Biochemist: The surface this nanobody covers is a patch of helices, loops and a strand on the C-terminal part of a transcriptional regulatory protein from Bacillota.

The target sequence: MTFKEYDLLLFFVHNKEQALSRKIILDGVWGYDYYGDLRTVDTHVKRLRQKLSKMGEQIKTVRGLGYRFEVKK

The starting nanobody: QVQLVESGGGLVQPGGSLRLSCAASGSFIFVFIAGWYRQAPGEQRESVASMRFGRPIEYADSVKGRFTISRDNAKNTVALQMNSLKPEDTAVYYCHAVGLTEGWIGEYWGQGTQVTVSS

Backbone model:
Amino acid sequence: MTFKEYDLLLFFVHNKEQALSRKIILDGVWGYDYYGDLRTVDTHVKRLRQKLSKMGEQIKTVRGLGYRFEVKK
Amino acid sequence: QVQLVESGGGLVQPGGSLRLSCAASGSFIFVFIAGWYRQAPGEQRESVASMRFGRPIEYADSVKGRFTISRDNAKNTVALQMNSLKPEDTAVYYCHAVGLTEGWIGEYWGQGTQVTVSS
């Protein structure tokens, strides 16, 4: 995992069970002063899901908004 | 299969101290969040102290300066030192963790330990 992918996972876990917009994720992981495309989030989530194998299923797509990390109970 | 077990609760006089401890019966591969919540009768469960990996320790405003959360890496336990206890600290205290086990990240709660601050 790259450093950014690790930061993304940590952000998801810290905000578990919350539907997070791509903008919120971008700001939280890349910082408010990062002017990149919101699609950067989608690219990193794809890479993270692939590297996490089964755990990648815990990152749920929220259509039209972004993503939600669901913890097992 | 991980279970969290609290200990150290009890009855104490105002101004007194207690130390709560939380142990896991099982293994976490990694712990992302460890902390303590409390719930008084008729109230919602509230966060008291939280250790989030990669973030500063957080405390509820009502306990800052009086409570200290710590981790004993040798014993793989999390503790809450509670000083200068007040009647309003009376509650059931719950250990909380978010961690990696068998390929999944899960959320776990202890059964709770009663803390009563009374004359």
């Amino acid at each position: 995992m790259t450093f950014k992918e690790y930061d993304l996972l940590l952000f998801f876990v810290h905000n578990k069970e919350q539907a997070l917009s791509r903008k919120i994720i971008l700001d939280g992981v890349w910082g408010y002063d990062y002017y990149g495309d919101l699609r950067t989030v989608d690219t990193h989530v794809k890479r993270l899901r692939q590297k996490l194998s089964k755990m990648g299923e815990q990152i749920k797509t929220v259509r039209g908004l972004g993503y939600r990390f669901e913890v097992k109970k | 299969q991980v279970q969290l077990v609290e200990s150290g609760g009890g009855l104490v006089q105002p101004g007194g101290s207690l130390r709560l401890s939380c142990a896991a019966s099982g293994s976490f591969i990694f712990v992302f969040i460890a902390g303590w919540y409390r719930q008084a009768p008729g109230e919602q469960r509230e966060s008291v102290a939280s250790m989030r990996f990669g973030r500063p320790i957080e405390y509820a405003d009502s306990v800052k300066g009086r409570f200290t959360i710590s981790r004993d890496n040798a014993k793989n336990t999390v503790a809450l030192q509670m000083n200068s206890l007040k009647p309003e600290d009376t509650a059931v205290y719950y250990c909380h963790a978010v961690g990696l086990t068998e390929g999944w990240i899960g959320e776990y709660w202890g059964q709770g330990t009663q803390v009563t601050v009374s004359s």

Structural biologist: Numbering runs sequentially along each chain, not by an antibody scheme. The binder's CDR1 and CDR2 lie against a helix running through the target's Tyr6, Leu10 and His14, while CDR3 reaches Lys16, Met55 and the stretch from Phe69 to Lys73. Every structure and binding change here is a computational prediction, not an observation.

Biochemist: The first round concerns the binder's Val98, in CDR3, which rests against the target's Lys16. If V98S were made, would binding suffer?

Structural biologist: Yes, it is predicted to suffer. Serine leaves Lys16 and only grazes the target's Val13. The binder's Phe32 and Phe53 shift toward the target's Tyr6, while its Trp104 and Ile105 lose hold of Lys72. Valine's nonpolar bulk probably helps seat CDR3, so the starting design remains the reference.

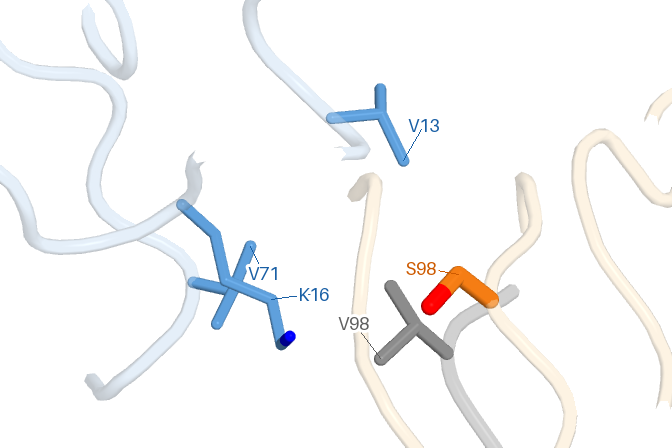
V98S near the target's Val13, Lys16 and Val71, with the old side chain gray, the new one orange and target residues blue. The close-ups each come from a single predicted structure, whose polar contacts are dashed; the text goes by what most predictions agree on, which may be fewer bonds.

Biochemist: The binder's Ile105, also in CDR3, packs against the target's Met55 and Phe69, and its backbone hydrogen-bonds to Gln58 and Lys72. Is I105F expected to keep, gain or lose binding?

Structural biologist: Likely to lose a great deal. The prediction finds no reliable pose, so there are no new contacts to read. A rigid ring may not fit this hydrophobic site.

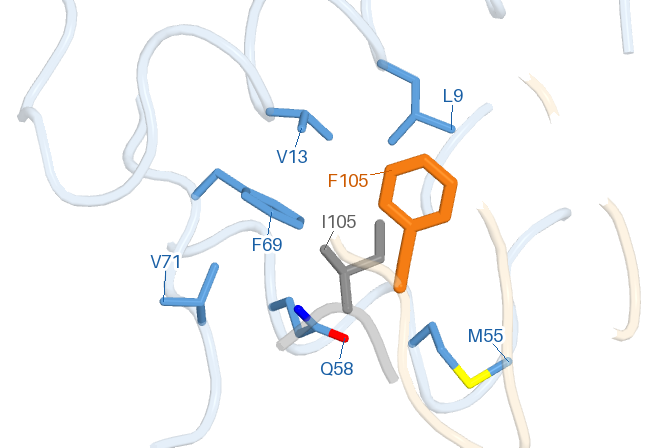
I105F among the target's Met55, Gln58 and Phe69.

Biochemist: In CDR1, the binder's Phe32 lies on the target's Leu10 and Val13. Will the target be bound less tightly after F32G?

Structural biologist: Yes, far less tightly in the model, which cannot place the binder with confidence. Removing the ring presumably leaves that greasy helix face uncovered.

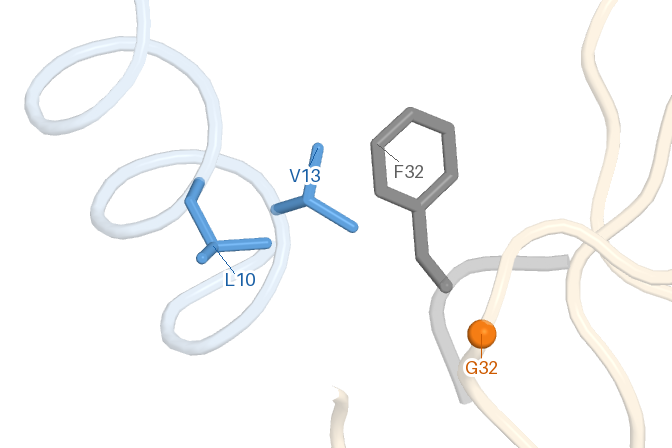
F32G laid onto the earlier design's pose, by the target's Leu10 and Val13.

Biochemist: The binder's Arg52, in CDR2, leans on the target's His14. Would R52H hurt binding?

Structural biologist: No, predicted binding holds steady. Histidine still packs against His14 and adds a hydrogen bond to it, without clear benefit. Arginine's charge seems dispensable, though the reference keeps it.

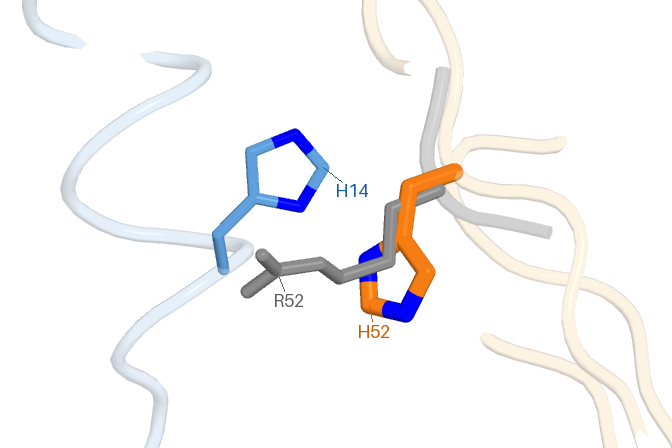
R52H beside the target's His14.

Biochemist: The binder's Glu107, in CDR3, forms salt bridges with the target's Lys16 and Lys73, touches Val71 and pairs backbone to backbone with Lys72. What is expected of E107R?

Structural biologist: A large loss of predicted binding, with no trustworthy pose. Reversing the charge between two lysines probably turns attraction into repulsion.

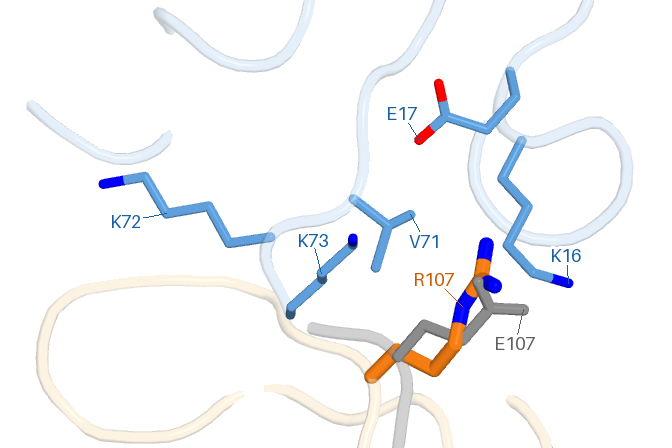
E107R near the target's Lys16, Val71, Lys72 and Lys73.

Biochemist: Back to the binder's Phe32, on the target's Leu10 and Val13. Is binding less tight after F32W?

Structural biologist: Yes, much less tight by prediction, and no convincing complex emerges. Tryptophan is aromatic too, but its double ring may be too large for the space.

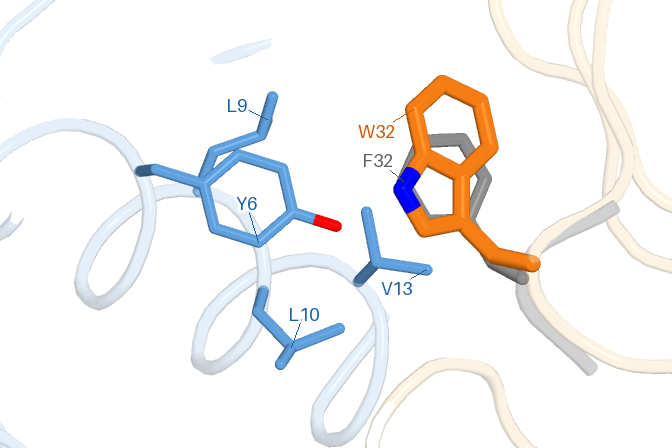
F32W by the target's Tyr6, Leu9, Leu10 and Val13.

Biochemist: The binder's Gly54, in CDR2, makes no lasting contact with the target. If G54R were made, would binding suffer?

Structural biologist: No, it is predicted to improve. Arginine forms a salt bridge with the target's Asp7 and lies against Leu10. That side chain seems well matched to the spot, with a hydrocarbon stem for the leucine and a positive tip for the acid. G54R joins the reference.

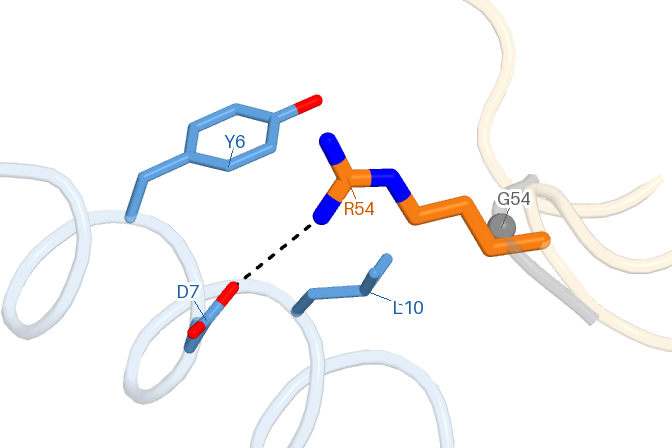
G54R with the target's Tyr6, Asp7 and Leu10.

Biochemist: The binder's Gly106, in CDR3, just brushes the target's Val71 and Lys72. Should G106K keep, gain or lose binding?

Structural biologist: Likely to keep it, so the reference is unchanged. The new lysine packs against Lys72, but their like charges may cancel what that contact offers.

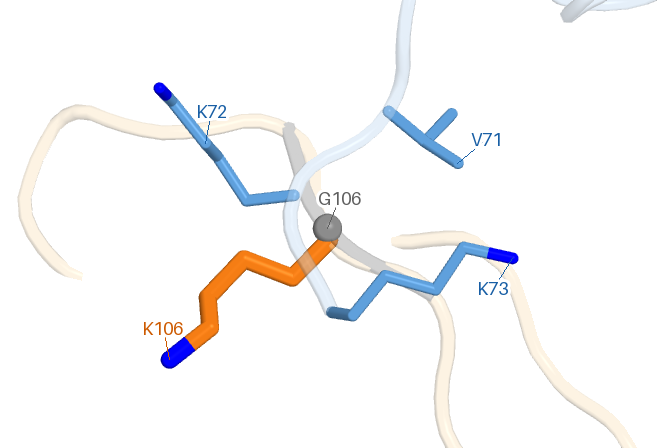
G106K near the target's Val71, Lys72 and Lys73.

Biochemist: Take the binder's Glu107 again, bridging the target's Lys16 and Lys73. Will the target be held less tightly after E107Q?

Structural biologist: Yes, less tightly, the model says. Glutamine hydrogen-bonds to Lys16 and still touches Val71, but both salt bridges go. So do the contacts with Lys72 from this residue and the binder's Trp104 and Ile105. Since the shape barely changes, the missing charge is the likely cause.

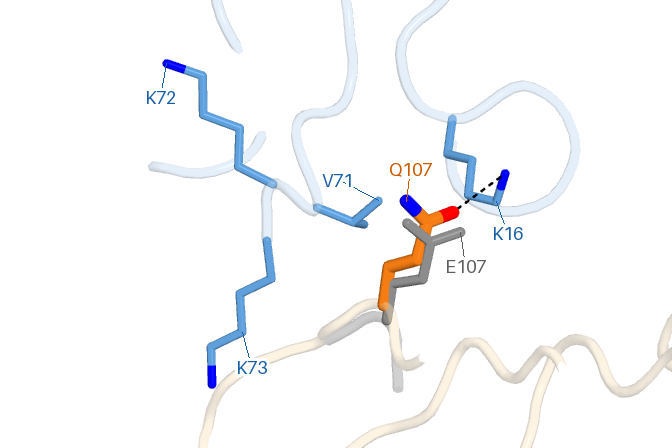
E107Q among the target's Lys16, Val71, Lys72 and Lys73.

Biochemist: And would E107V, replacing that same lysine-bridging glutamate, weaken binding?

Structural biologist: Yes, severely in the prediction, which leaves the pose uncertain. Valine lacks the charge and also the polar reach that glutamine retained, which may explain the larger loss.

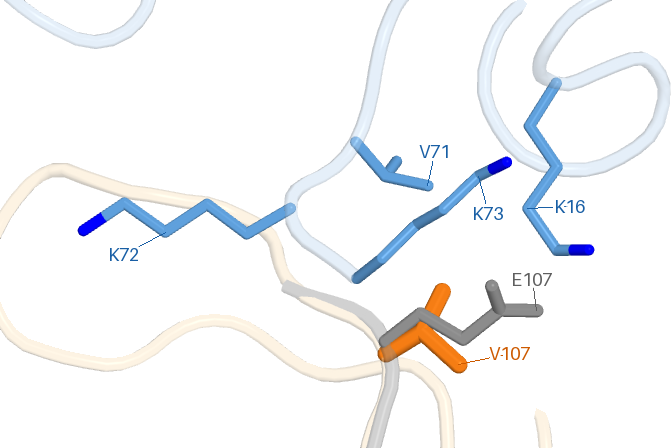
E107V near the target's Lys16, Val71, Lys72 and Lys73.

Biochemist: In CDR2, the binder's Phe53 packs against the target's Tyr6 and Leu10, with a backbone hydrogen bond to His14. Is F53W expected to keep, gain or lose binding?

Structural biologist: Likely to lose binding. Tryptophan stays on Leu10 and hydrogen-bonds to Tyr6, but the backbone bond to His14 disappears. Perhaps the bulkier ring pushes the loop out of position.

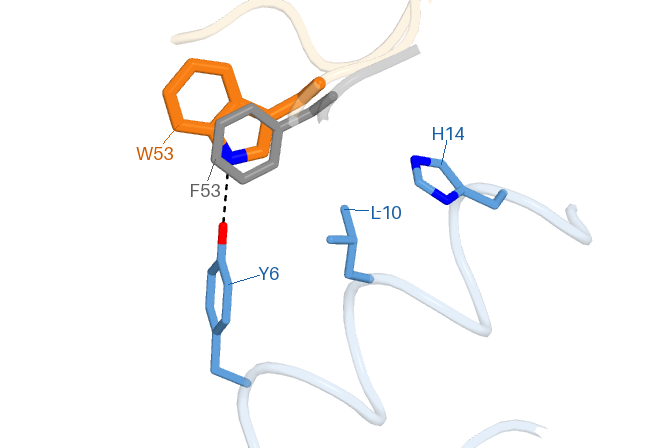
F53W with the target's Tyr6, Leu10 and His14.

Biochemist: This round returns to the binder's Phe32, covering the target's Leu10 and Val13. Does F32Q loosen binding?

Structural biologist: Yes, predicted binding drops sharply, and no dependable pose is found. An amide is probably a poor partner for those nonpolar residues. With glycine and tryptophan also faring badly, both size and hydrophobicity appear to matter.

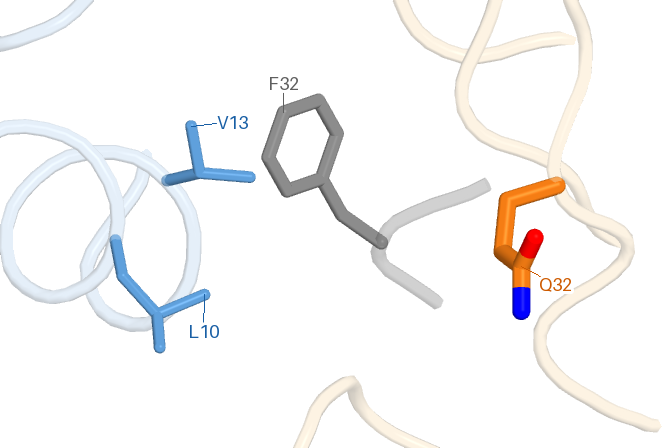
F32Q laid onto the earlier design's pose, by the target's Leu10 and Val13.

Biochemist: The binder's Phe53 still touches the target's Tyr6, Leu10 and His14. If F53L were made, would binding suffer?

Structural biologist: No, computed binding actually improves. Leucine gives up Tyr6 but keeps the Leu10 packing and the backbone bond to His14. The contacts alone don't explain the gain, though a smaller side chain may sit more easily beside the binder's Arg54, consistent with tryptophan doing worse. The reference now carries G54R and F53L.

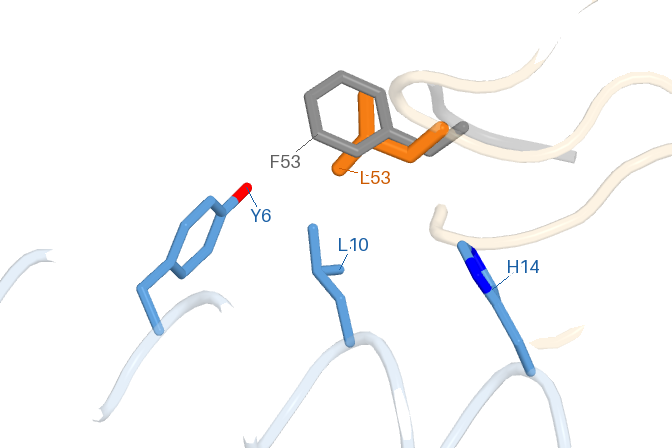
F53L with the target's Tyr6, Leu10 and His14.

Biochemist: What about the binder's Ile105, set against the target's Met55 and Phe69? Should I105L keep, gain or lose binding?

Structural biologist: Likely to lose it heavily, with no credible pose. Leucine is an isomer of isoleucine, so hydrophobicity is evidently not enough. Isoleucine branches next to the backbone, which may suit both the site's shape and the extended conformation that pairs with the target's Lys72.

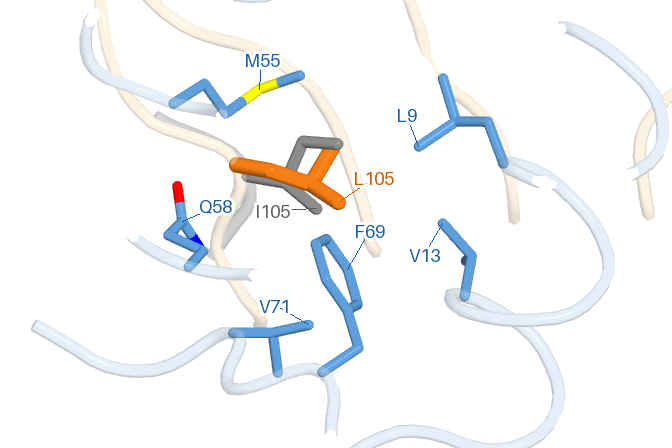
I105L among the target's Met55, Gln58 and Phe69.

Biochemist: The binder's Gly106 still only skims the target's Val71 and Lys72. Will the target be bound less tightly after G106Y?

Structural biologist: No, more tightly, by prediction. Tyrosine packs against both Lys72 and Lys73, whereas lysine reached only Lys72. An aromatic face can lie along lysine's hydrocarbon stem and attract its charge, which plausibly accounts for the gain. G106Y is carried into the reference.

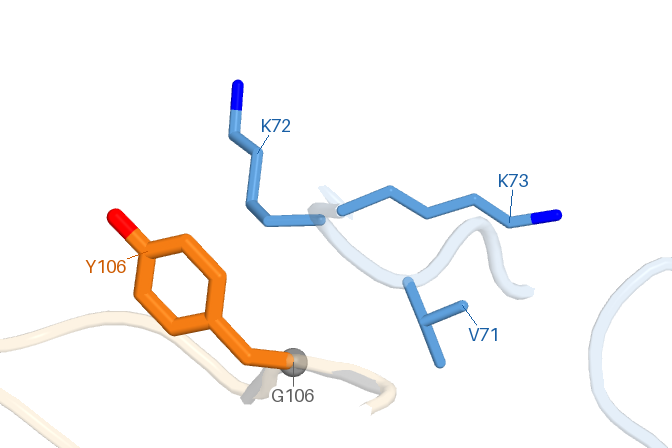
G106Y near the target's Val71, Lys72 and Lys73.

Biochemist: With the binder's Tyr106 now on the target's Lys72 and Lys73, would Y106F cost any binding?

Structural biologist: No, it is expected to hold steady. Phenylalanine touches the same lysines, suggesting that the ring matters and the hydroxyl adds little. Tyrosine stays.

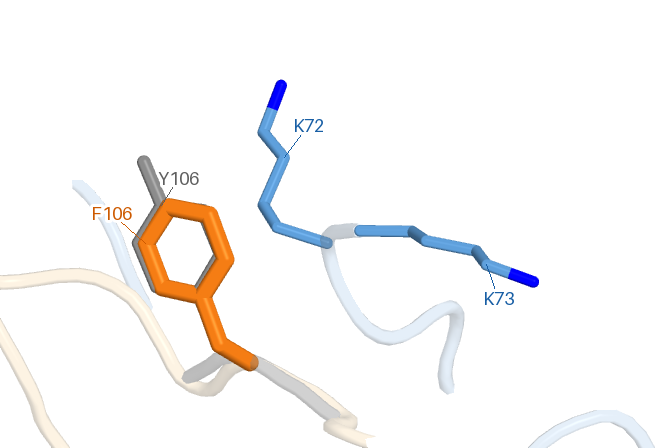
Y106F beside the target's Lys72 and Lys73.

Biochemist: Is Y106E, replacing that ring on the target's two lysines, expected to keep, gain or lose binding?

Structural biologist: Likely to lose binding. Glutamate touches Lys72 alone and forms no salt bridge, despite its opposite charge. Broad packing seems to count for more than charge at this position.

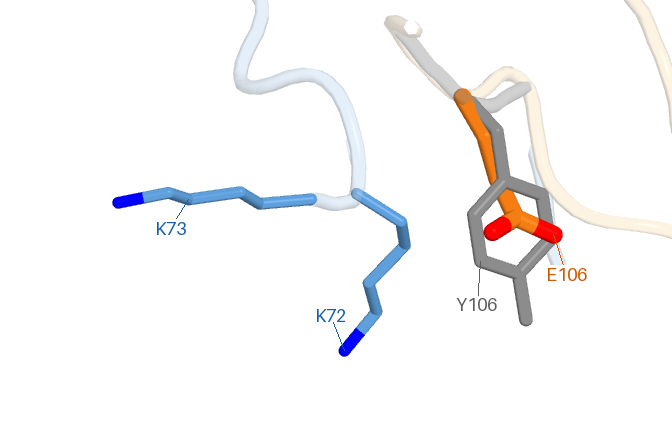
Y106E beside the target's Lys72 and Lys73.

Biochemist: The binder's Ile105 still sits against the target's Met55 and Phe69. Will binding be less tight after I105Y?

Structural biologist: Yes, far less tight in the prediction, again without a reliable pose. Like phenylalanine and leucine, tyrosine lacks isoleucine's branching, and it may also crowd the site.

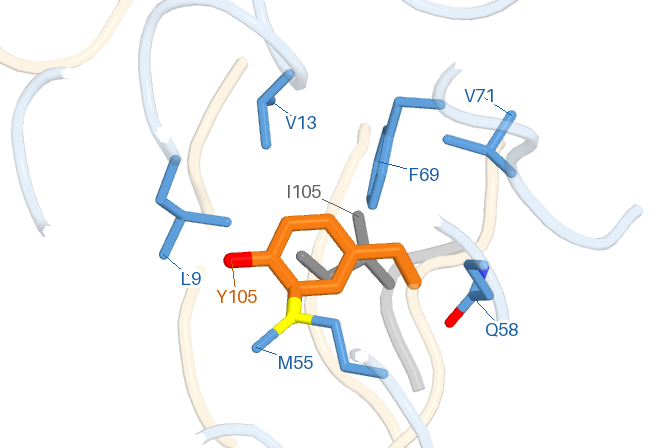
I105Y among the target's Met55, Gln58 and Phe69.

Biochemist: Which design comes out best overall?

Structural biologist: The one combining F53L, G54R and G106Y. It is predicted to bind far better than the start, with a confidently modelled interface. In that complex, the binder's Arg54 covers the target's Tyr6 and Leu10 as well as bridging to Asp7, while Leu53 retains only its backbone bond to His14.

Its sequence: QVQLVESGGGLVQPGGSLRLSCAASGSFIFVFIAGWYRQAPGEQRESVASMRLRRPIEYADSVKGRFTISRDNAKNTVALQMNSLKPEDTAVYYCHAVGLTEGWIYEYWGQGTQVTVSS

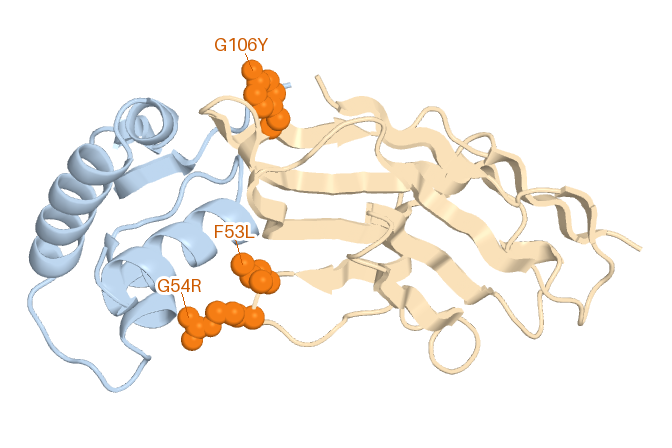
The whole final complex, with the target pale blue, the binder pale orange and the side chains changed by F53L, G54R and G106Y as orange spheres.

Biochemist: So what does this target want from a binder?

Structural biologist: The predictions favor three anchors: Phe32 on the target's Leu10 and Val13, Ile105 against its Met55 and Phe69, and a negative Glu107 between its Lys16 and Lys73. Around them, they favor valine at binder position 98, a modest hydrophobic side chain such as leucine at 53, arginine at 54 to meet the target's Asp7, and an aromatic ring at 106 along its Lys72 and Lys73. Position 52 accepts arginine or histidine.

They argue against resizing position 32 or making it polar, replacing Ile105 even with leucine, and removing or reversing the charge at 107. Serine at 98, tryptophan at 53 and a charged side chain in place of the ring at 106 also look best avoided.